Mutating a minibinder against a bacterial ASCH domain-containing protein

The target is a bacterial ASCH domain-containing protein: MPCNILLISIKPEYANKIFEEQTKQVELRRVRTRVKTGDIVIVYASSPKKTFLGFFEVNFVVEKKASKNGLKEFWEQVKDHAGIKRKDFYKYYEGASVAVGIFFINAKKFENPIELHRLKEKISYLRPPQSYRYLNETEYKTIMLLGGENSYIMANKQTTNINY

The starting binder is: MRRLTRREREEDKAQLREFMLINGYSEAEFREVYRRATDEDLYEFAYSGGDAEEALKLIKRIMR

In silico complex, binder last:
């Protein structure tokens, strides 16, 4: 089965913690997604940055009920990896039904970070999501190529015949 | 505008709900917005680029 390719929108300060500070190894959400181990997540830093910064690979996903006890357990699991202060964590999960942690590895900033307006010159219909959306193969290939990551396009094929 | 698949509509619904709850709307207010929203409204929300101001303007318009 093909892997999922997810595009997420994230605030610039948290995107910086993924790619520059490298102090964030889990992405926190209040909705379930279909991503699983090995899936690729492309990161768009929202306004004012408006730039596709890089990508990461899903390591594993944690889902907890957003109850008082569930959030306490989840905080202990993510507190050293999420790049978020405890106050902001609990504020984010106020009123949530589920807490989701997408733990990731192999985060890589694009060789050529892609400003949104430049991407639209290539794929005029592409708009970044409010939170997340899945990409088709054409969108994925275009983003990865523009980002300077052509080798990831080749590795994502089902069969590799390098003897040709 | 491309048409949304059933799966995309369910994912967009969940995202709209969470966006509204984070921004101080009630579950009842979410259900009313979702009931009124057209497919075009859901598409516009889903592709608002993480811009909370534009998404909130859309929600307020649907509720009026």
């Amino acid at each position: 089965m093909p892997c999922n390719i997810l595009l997420i929108s994230i605030k610039p300060e948290y995107a910086n913690k993924i790619f520059e500070e490298q102090t964030k190894q889990v992405e926190l959400r209040r909705v379930r997604t279909r991503v699983k181990t090995g899936d690729i997540v492309i990161v768009y830093a929202s306004s004012p940055k408006k730039t596709f910064l890089g990508f990461f690979e899903v390591n594993f996903v944690v889902e907890k009920k957003a109850s008082k006890n569930g959030l306490k357990e989840f905080w202990e699991q993510v507190k050293d990896h999420a790049g978020i202060k405890r106050k902001d964590f609990y504020k984010y999960y106020e009123g949530a039904s589920v807490a989701v942690g997408i733990f990731f590895i192999n985060a890589k900033k694009f060789e050529n970070p892609i400003e949104l307006h430049r991407l639209k010159e290539k794929i005029s219909y592409l708009r970044p999501p409010q939170s997340y959306r899945y990409l088709n193969e054409t969108e994925y290939k275009t983003i990865m190529l523009l980002g300077g990551e052509n080798s990831y396009i080749m590795a994502n094929k089902q069969t590799t015949n390098i003897n040709y | 505008m491309r048409r949304l698949t059933r799966r995309e509509r369910e994912e967009d619904k969940a995202q709209l709900r969470e966006f509204m709850l984070i921004n101080g709307y009630s579950e009842a207010e979410f259900r009313e917005v979702y009931r009124r929203a057209t497919d075009e409204d859901l598409y516009e929300f889903a592709y608002s680029g993480g811009d909370a101001e534009e998404a909130l303007k859309l929600i307020k318009r649907i509720m009026r």

Every structure and every effect on binding described here comes from computation, not experiment.

Trial 1 makes Y43W in helix 3, D51S in the following loop and A52S in helix 4. Y43 only grazes target R127, and the other two graze target Q130. The predicted interaction loses strength against the parent, here the starting design. The variant cannot be placed reliably on the target, so the cause is unclear, and the mutations are dropped.

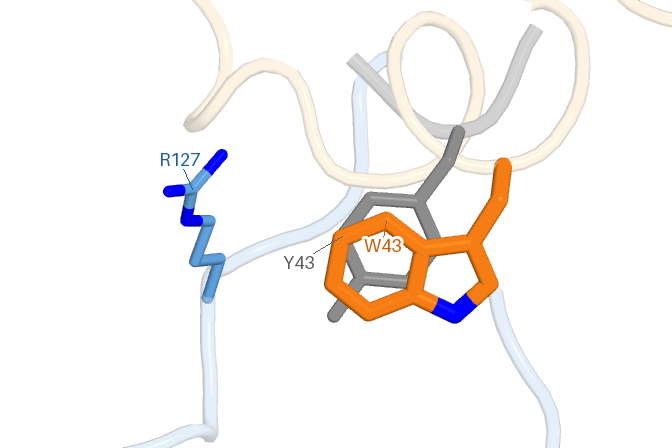
Y43W beside target R127, with the old side chain gray, the new one orange and the target blue. Here and below, any dashes link polar atoms that lie close in one sampled model; only those that persist from model to model count as bonds in the text.

Trial 2 is S48T, at a loop serine that hydrogen-bonds to target Q130. Set against the parent, the variant is a weaker predicted binder and is discarded. No dependable complex emerges. Threonine keeps the hydroxyl, so its extra methyl may be awkward in this parent's loop.

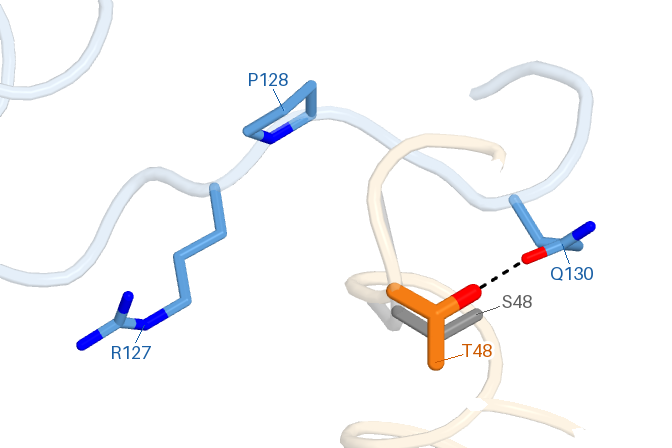
S48T with target R127, P128 and Q130.

Trial 3 combines E18D, Y43I and A46S. On helix 1, E18 lies against target R30 and V31 and forms a salt bridge with that arginine. Y43 brushes target R127, and A46 shares a backbone hydrogen bond with target Q130. The computed change in binding is a large decrease, and the parent stays. The new contacts are uncertain. A shorter acid might struggle to reach target R30, but no mutation is isolated.

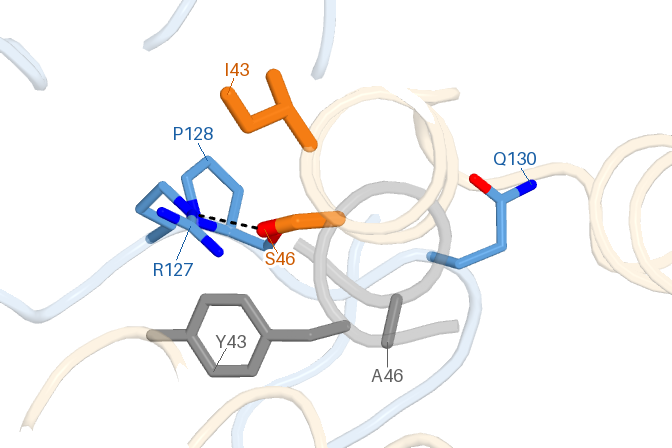
A46S and Y43I with target R127, P128 and Q130.

Trial 4 makes E11Q, E18D, L21G and A46V. Besides revisiting 18 and 46, it changes E11, which pairs with target R34 and rests on target Y132 and Y134, and L21, which skims target R30 and G95. The modelled interaction loses much of its strength, so none is kept. With no trustworthy complex, I can only suspect the lost charge at 11 or a glycine loosening helix 1.

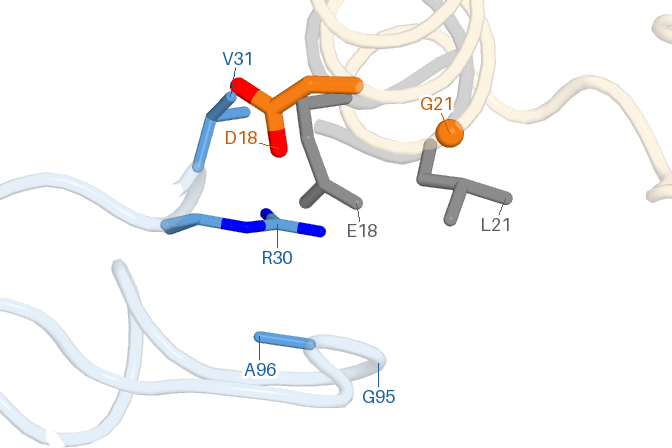
E18D and L21G with target R30, V31, G95 and A96.

Trial 5 brings Q15I, I22V, S48D and D51T. Q15 sits against target S131 and Y132 and hydrogen-bonds to the latter's backbone, while I22 leans on target R30. S48 bonds to target Q130, which D51 grazes. The variant is predicted to bind far more weakly than the parent and is set aside. Its placement is unresolved. Isoleucine cannot make the glutamine's hydrogen bond, which is one possible cost among several.

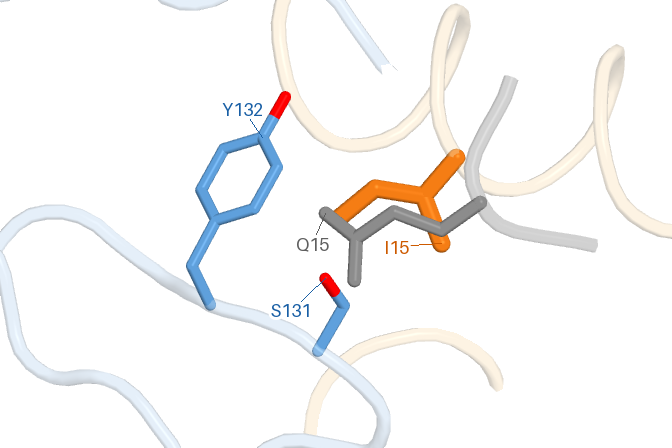
Q15I with target S131 and Y132.

Trial 6 makes E11W, A14F, R17S and F45S. E11 holds the salt bridge to target R34, A14 and R17 lightly touch target V31 and S97 respectively, and F45 in helix 3 lies against target Q130. Computed binding falls sharply, and the parent stands. There is no reliable pose, but losing both an ion pair and a packing ring could plausibly hurt.

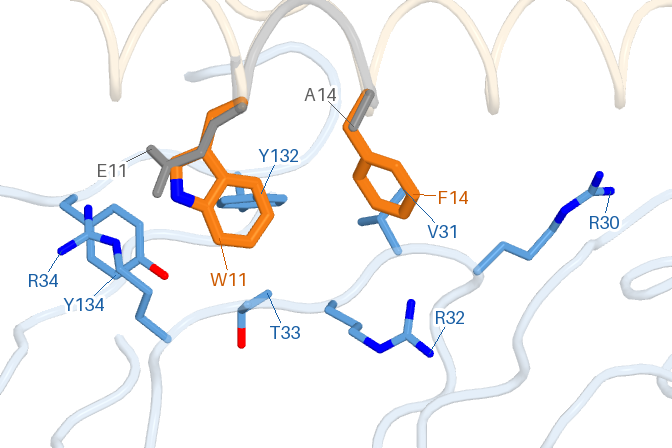
E11W and A14F laid onto the parent's pose, with target residues including V31, R34, Y132 and Y134.

Trial 7 combines R7E, E8Q and F45W. R7 in helix 1 lies against the like-charged target R34, E8 has no steady partner, and F45 contacts target Q130. The predicted interaction keeps about the strength of the parent, which is retained. E7 now forms a salt bridge with target R34, Q8 grazes that arginine, and W45 preserves the ring contact. E11 gains hydrogen bonds to target Y132 and Y134. However, binder E44 loses its salt bridge to target R127, and binder Y47 its hydrogen bond to target R133, so gains and losses may cancel.

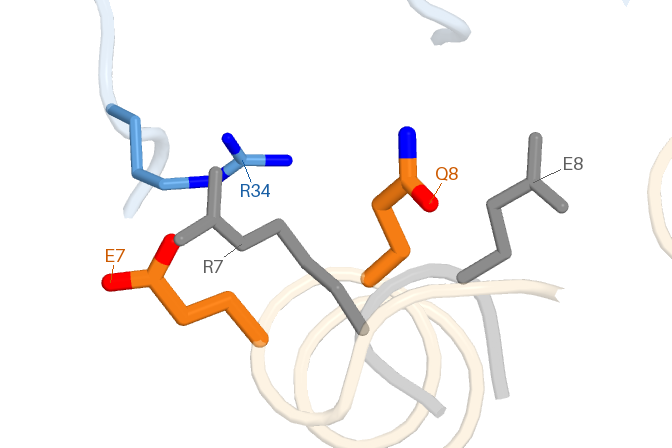
R7E and E8Q with target R34.

Trial 8 is D12Y, at a helix 1 position with no steady target contact. Set against the parent, the variant is a far stronger predicted binder and becomes the new parent. Y12 makes no steady contact either. Elsewhere I22 picks up target Y92, while E11 leaves target Y134 and Y47 loses its hydrogen bond to target R133. These shifts do not explain so large a gain, and the effect may be indirect, through how helix 1 sits.

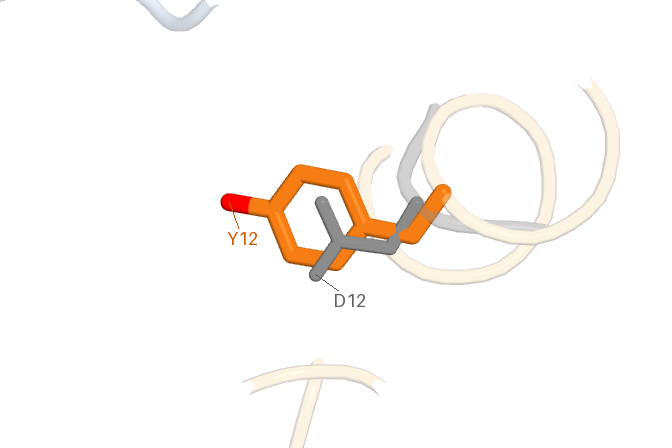
D12Y, with no target residue close enough to draw.

Trial 9 is I22Q, replacing the isoleucine that now touches target R30 and Y92. The computed change in binding is a decrease, so I22 stays. Q22 keeps the arginine contact but loses the tyrosine, suggesting that this small nonpolar contact helps the present parent.

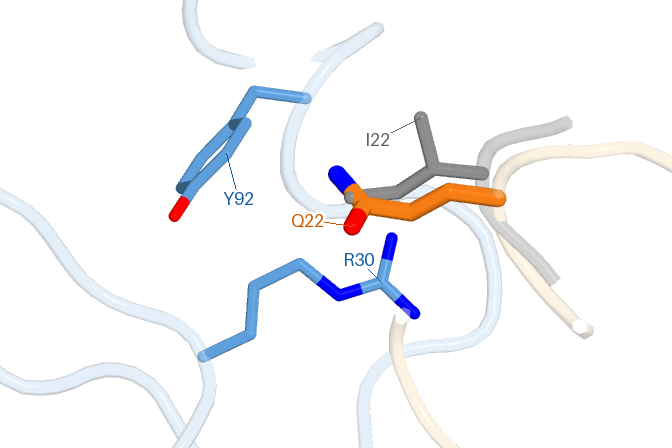
I22Q with target R30 and Y92.

Trial 10 makes R7E, E11T and G49I. R7 and E11 both meet target R34, and G49 in the loop shares a backbone hydrogen bond with target P128. The modelled interaction weakens greatly, and the variant is dropped. No credible complex is found. Threonine cannot form the salt bridge, and isoleucine may crowd a loop that relies on glycine's small size and flexibility.

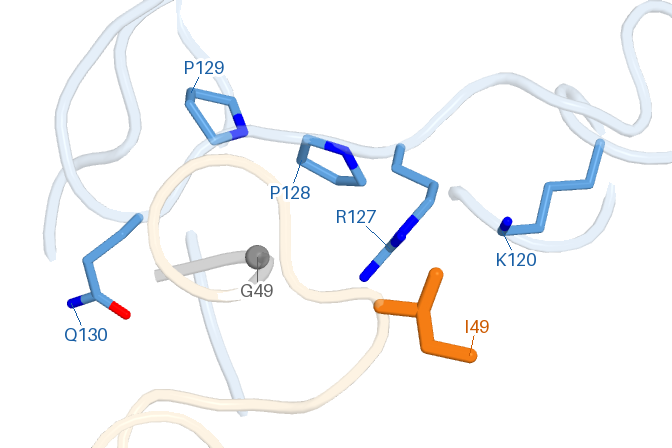
G49I laid onto the parent's pose, with target K120 and R127 through Q130.

Trial 11 combines R7K, S48E, G49Y and A55Q. R7 abuts target R34, S48 and G49 bond to target Q130 and P128 respectively, and A55 in helix 4 skims target Q130. The variant is a far weaker predicted binder, leaving the parent in place. Its contacts cannot be assigned. Bulk at 49 is again a suspect, though neither glycine replacement is tested alone.

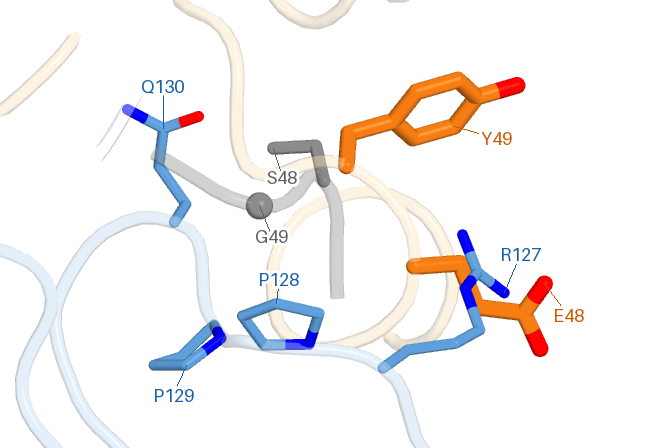
G49Y and S48E laid onto the parent's pose, with target R127 through Q130.

Trial 12 makes E11D, I22Q, F45W and S48T. E11 pairs with target R34, I22 touches target R30 and Y92, and F45 and S48 engage target Q130. Computed binding increases, and all four enter the parent. D11 keeps the salt bridge and rests on target Y132, while Q22 touches only target R30. W45 and T48 preserve their predecessors' contacts, although binder F19 eases away from target Q130. The loop adds backbone hydrogen bonds, from G49 to target P129 and from G50 and D51 to target Q130, which may account for the gain. I22Q and S48T each hurt alone, so their costs are either outweighed or dependent on context.

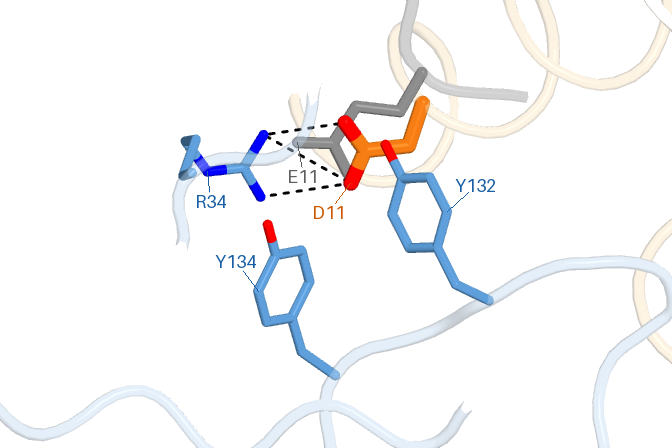
E11D with target R34, Y132 and Y134.

Trial 13 is W45S, at the ring lying against target Q130. The predicted interaction loses a great deal of strength, so W45 remains. Serine hardly reaches that glutamine, and binder G50 loses its hydrogen bond to it, although binder F19 and T48 now pack there. A large ring probably both covers target Q130 and helps seat the loop.

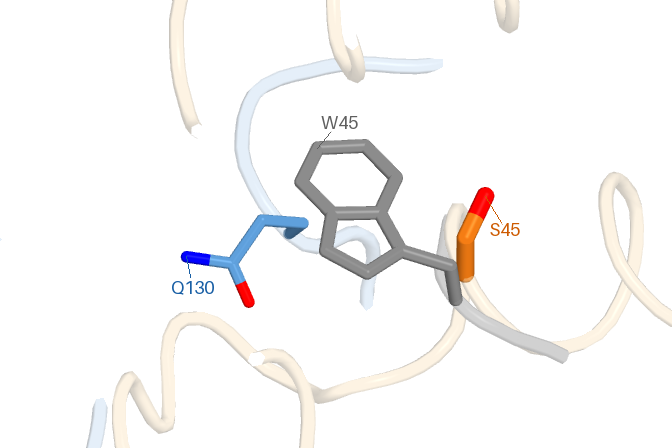
W45S with target Q130.

Trial 14 combines R2I, Y47S and A52R. R2, near the N terminus, has no steady contact in this parent. Y47 lies against target R127 and R133, with a backbone hydrogen bond to the former, and A52 grazes target Q130. The variant is a stronger predicted binder than the parent and replaces it. S47 keeps both interactions with target R127 but gives up target R133, I2 has no steady partner, and R52 still only grazes. The contacts do not explain the gain, and no single mutation can claim it.

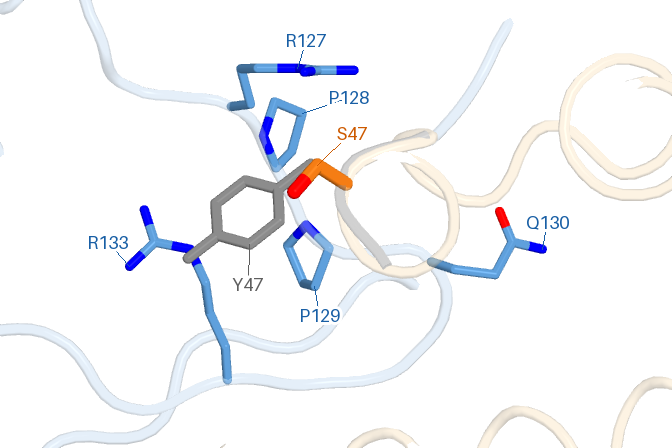
Y47S with target R127 through Q130 and R133.

Trial 15 is R7P, at the arginine lying against target R34. Computed binding is essentially unchanged, and R7 stays. Proline makes only glancing contact there, so relief from charge repulsion may be offset by lost packing or strain in the helix.

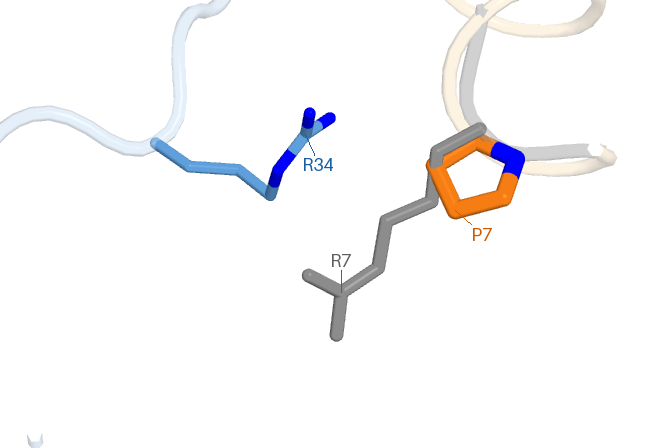
R7P with target R34.

Trial 16 makes R7E, Q22I, Y34F and S47Y. R7, Q22 and S47 touch target R34, R30 and R127 respectively, while binder Y34 in helix 2 has no steady target contact. The modelled interaction loses strength, and the parent is kept. I22 regains target Y92 and Y47 regains target R133. E7 touches target R34 without a salt bridge, and F34 stays out of contact. Nothing here accounts for the loss, a reminder that added contacts need not improve a prediction.

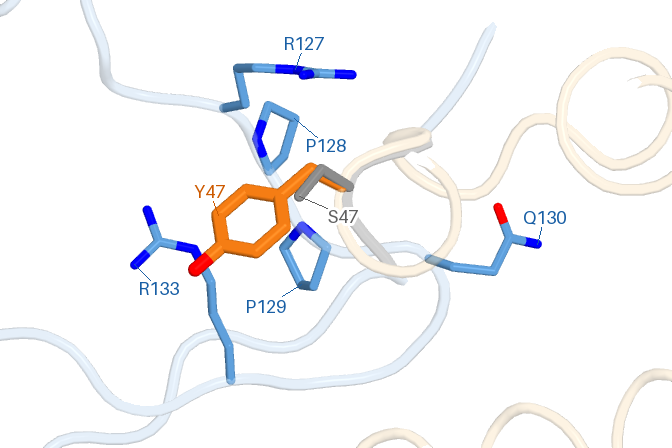
S47Y with target R127 through Q130 and R133.

Trial 17 combines D11L, F19R and E44R. D11 pairs with target R34 and touches target Y132, F19 skims target Q130, and E44 pairs with target R127. Set against the parent, the variant is a far weaker predicted binder and is rejected. L11 keeps only the tyrosine contact, R19 still just skims, and R44 has no steady partner. Binder R7 and Q15 also lose their packing against target R34 and Y132 respectively. Removing both salt bridges while adding positive charge near an arginine-rich surface is the likely cause.

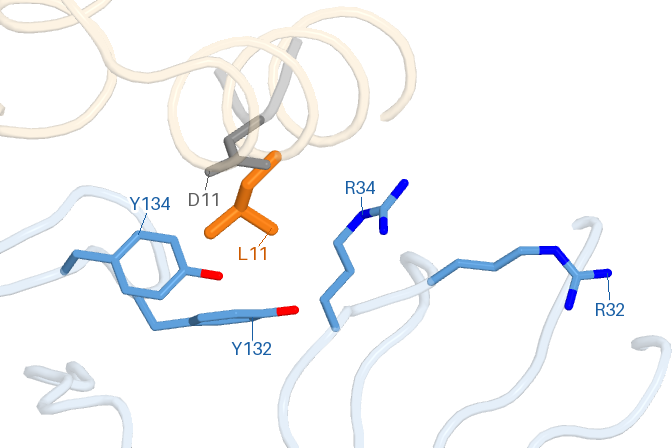
D11L with target R32, R34, Y132 and Y134.

The best design comes from trial 14 and is predicted to bind far more strongly than the start, with a confidently modelled interface. It carries R2I, E11D, D12Y, I22Q, F45W, Y47S, S48T and A52R.

Its sequence is: MIRLTRREREDYKAQLREFMLQNGYSEAEFREVYRRATDEDLYEWASTGGDREEALKLIKRIMR

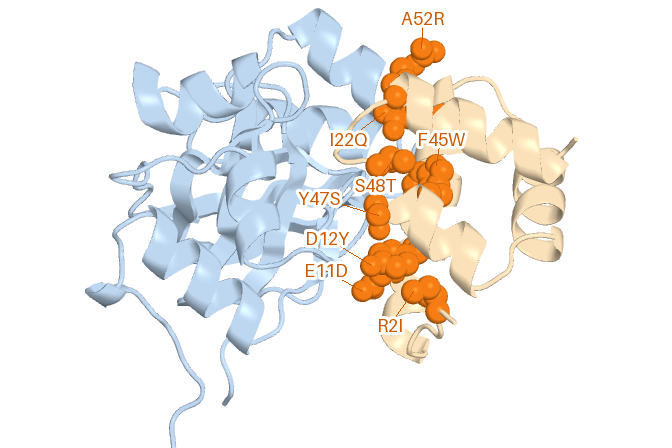
The final complex, with the target pale blue, the binder pale orange and the side chains that differ from the start as orange spheres.

The predictions favor a binder that meets this target's arginines with acids: aspartate or glutamate at 11 for target R34, E18 for target R30 and E44 for target R127. Q15 adds a hydrogen bond to the backbone of target Y132. These preferences rest on contacts and combined mutations, whereas single mutations support a large aromatic at 45, against target Q130, and tyrosine at 12, for reasons the contacts leave open.

They also favor a loop whose backbone can bond along target P128, P129 and Q130, with a small hydroxyl side chain at 48 and glycines retained at 49 and 50. Binder positions 7, 22 and 47 allow more variety, depending on the surrounding mutations. The changes to avoid are removing or reversing the paired acids, shrinking the ring at 45 and, probably, putting bulk at 49.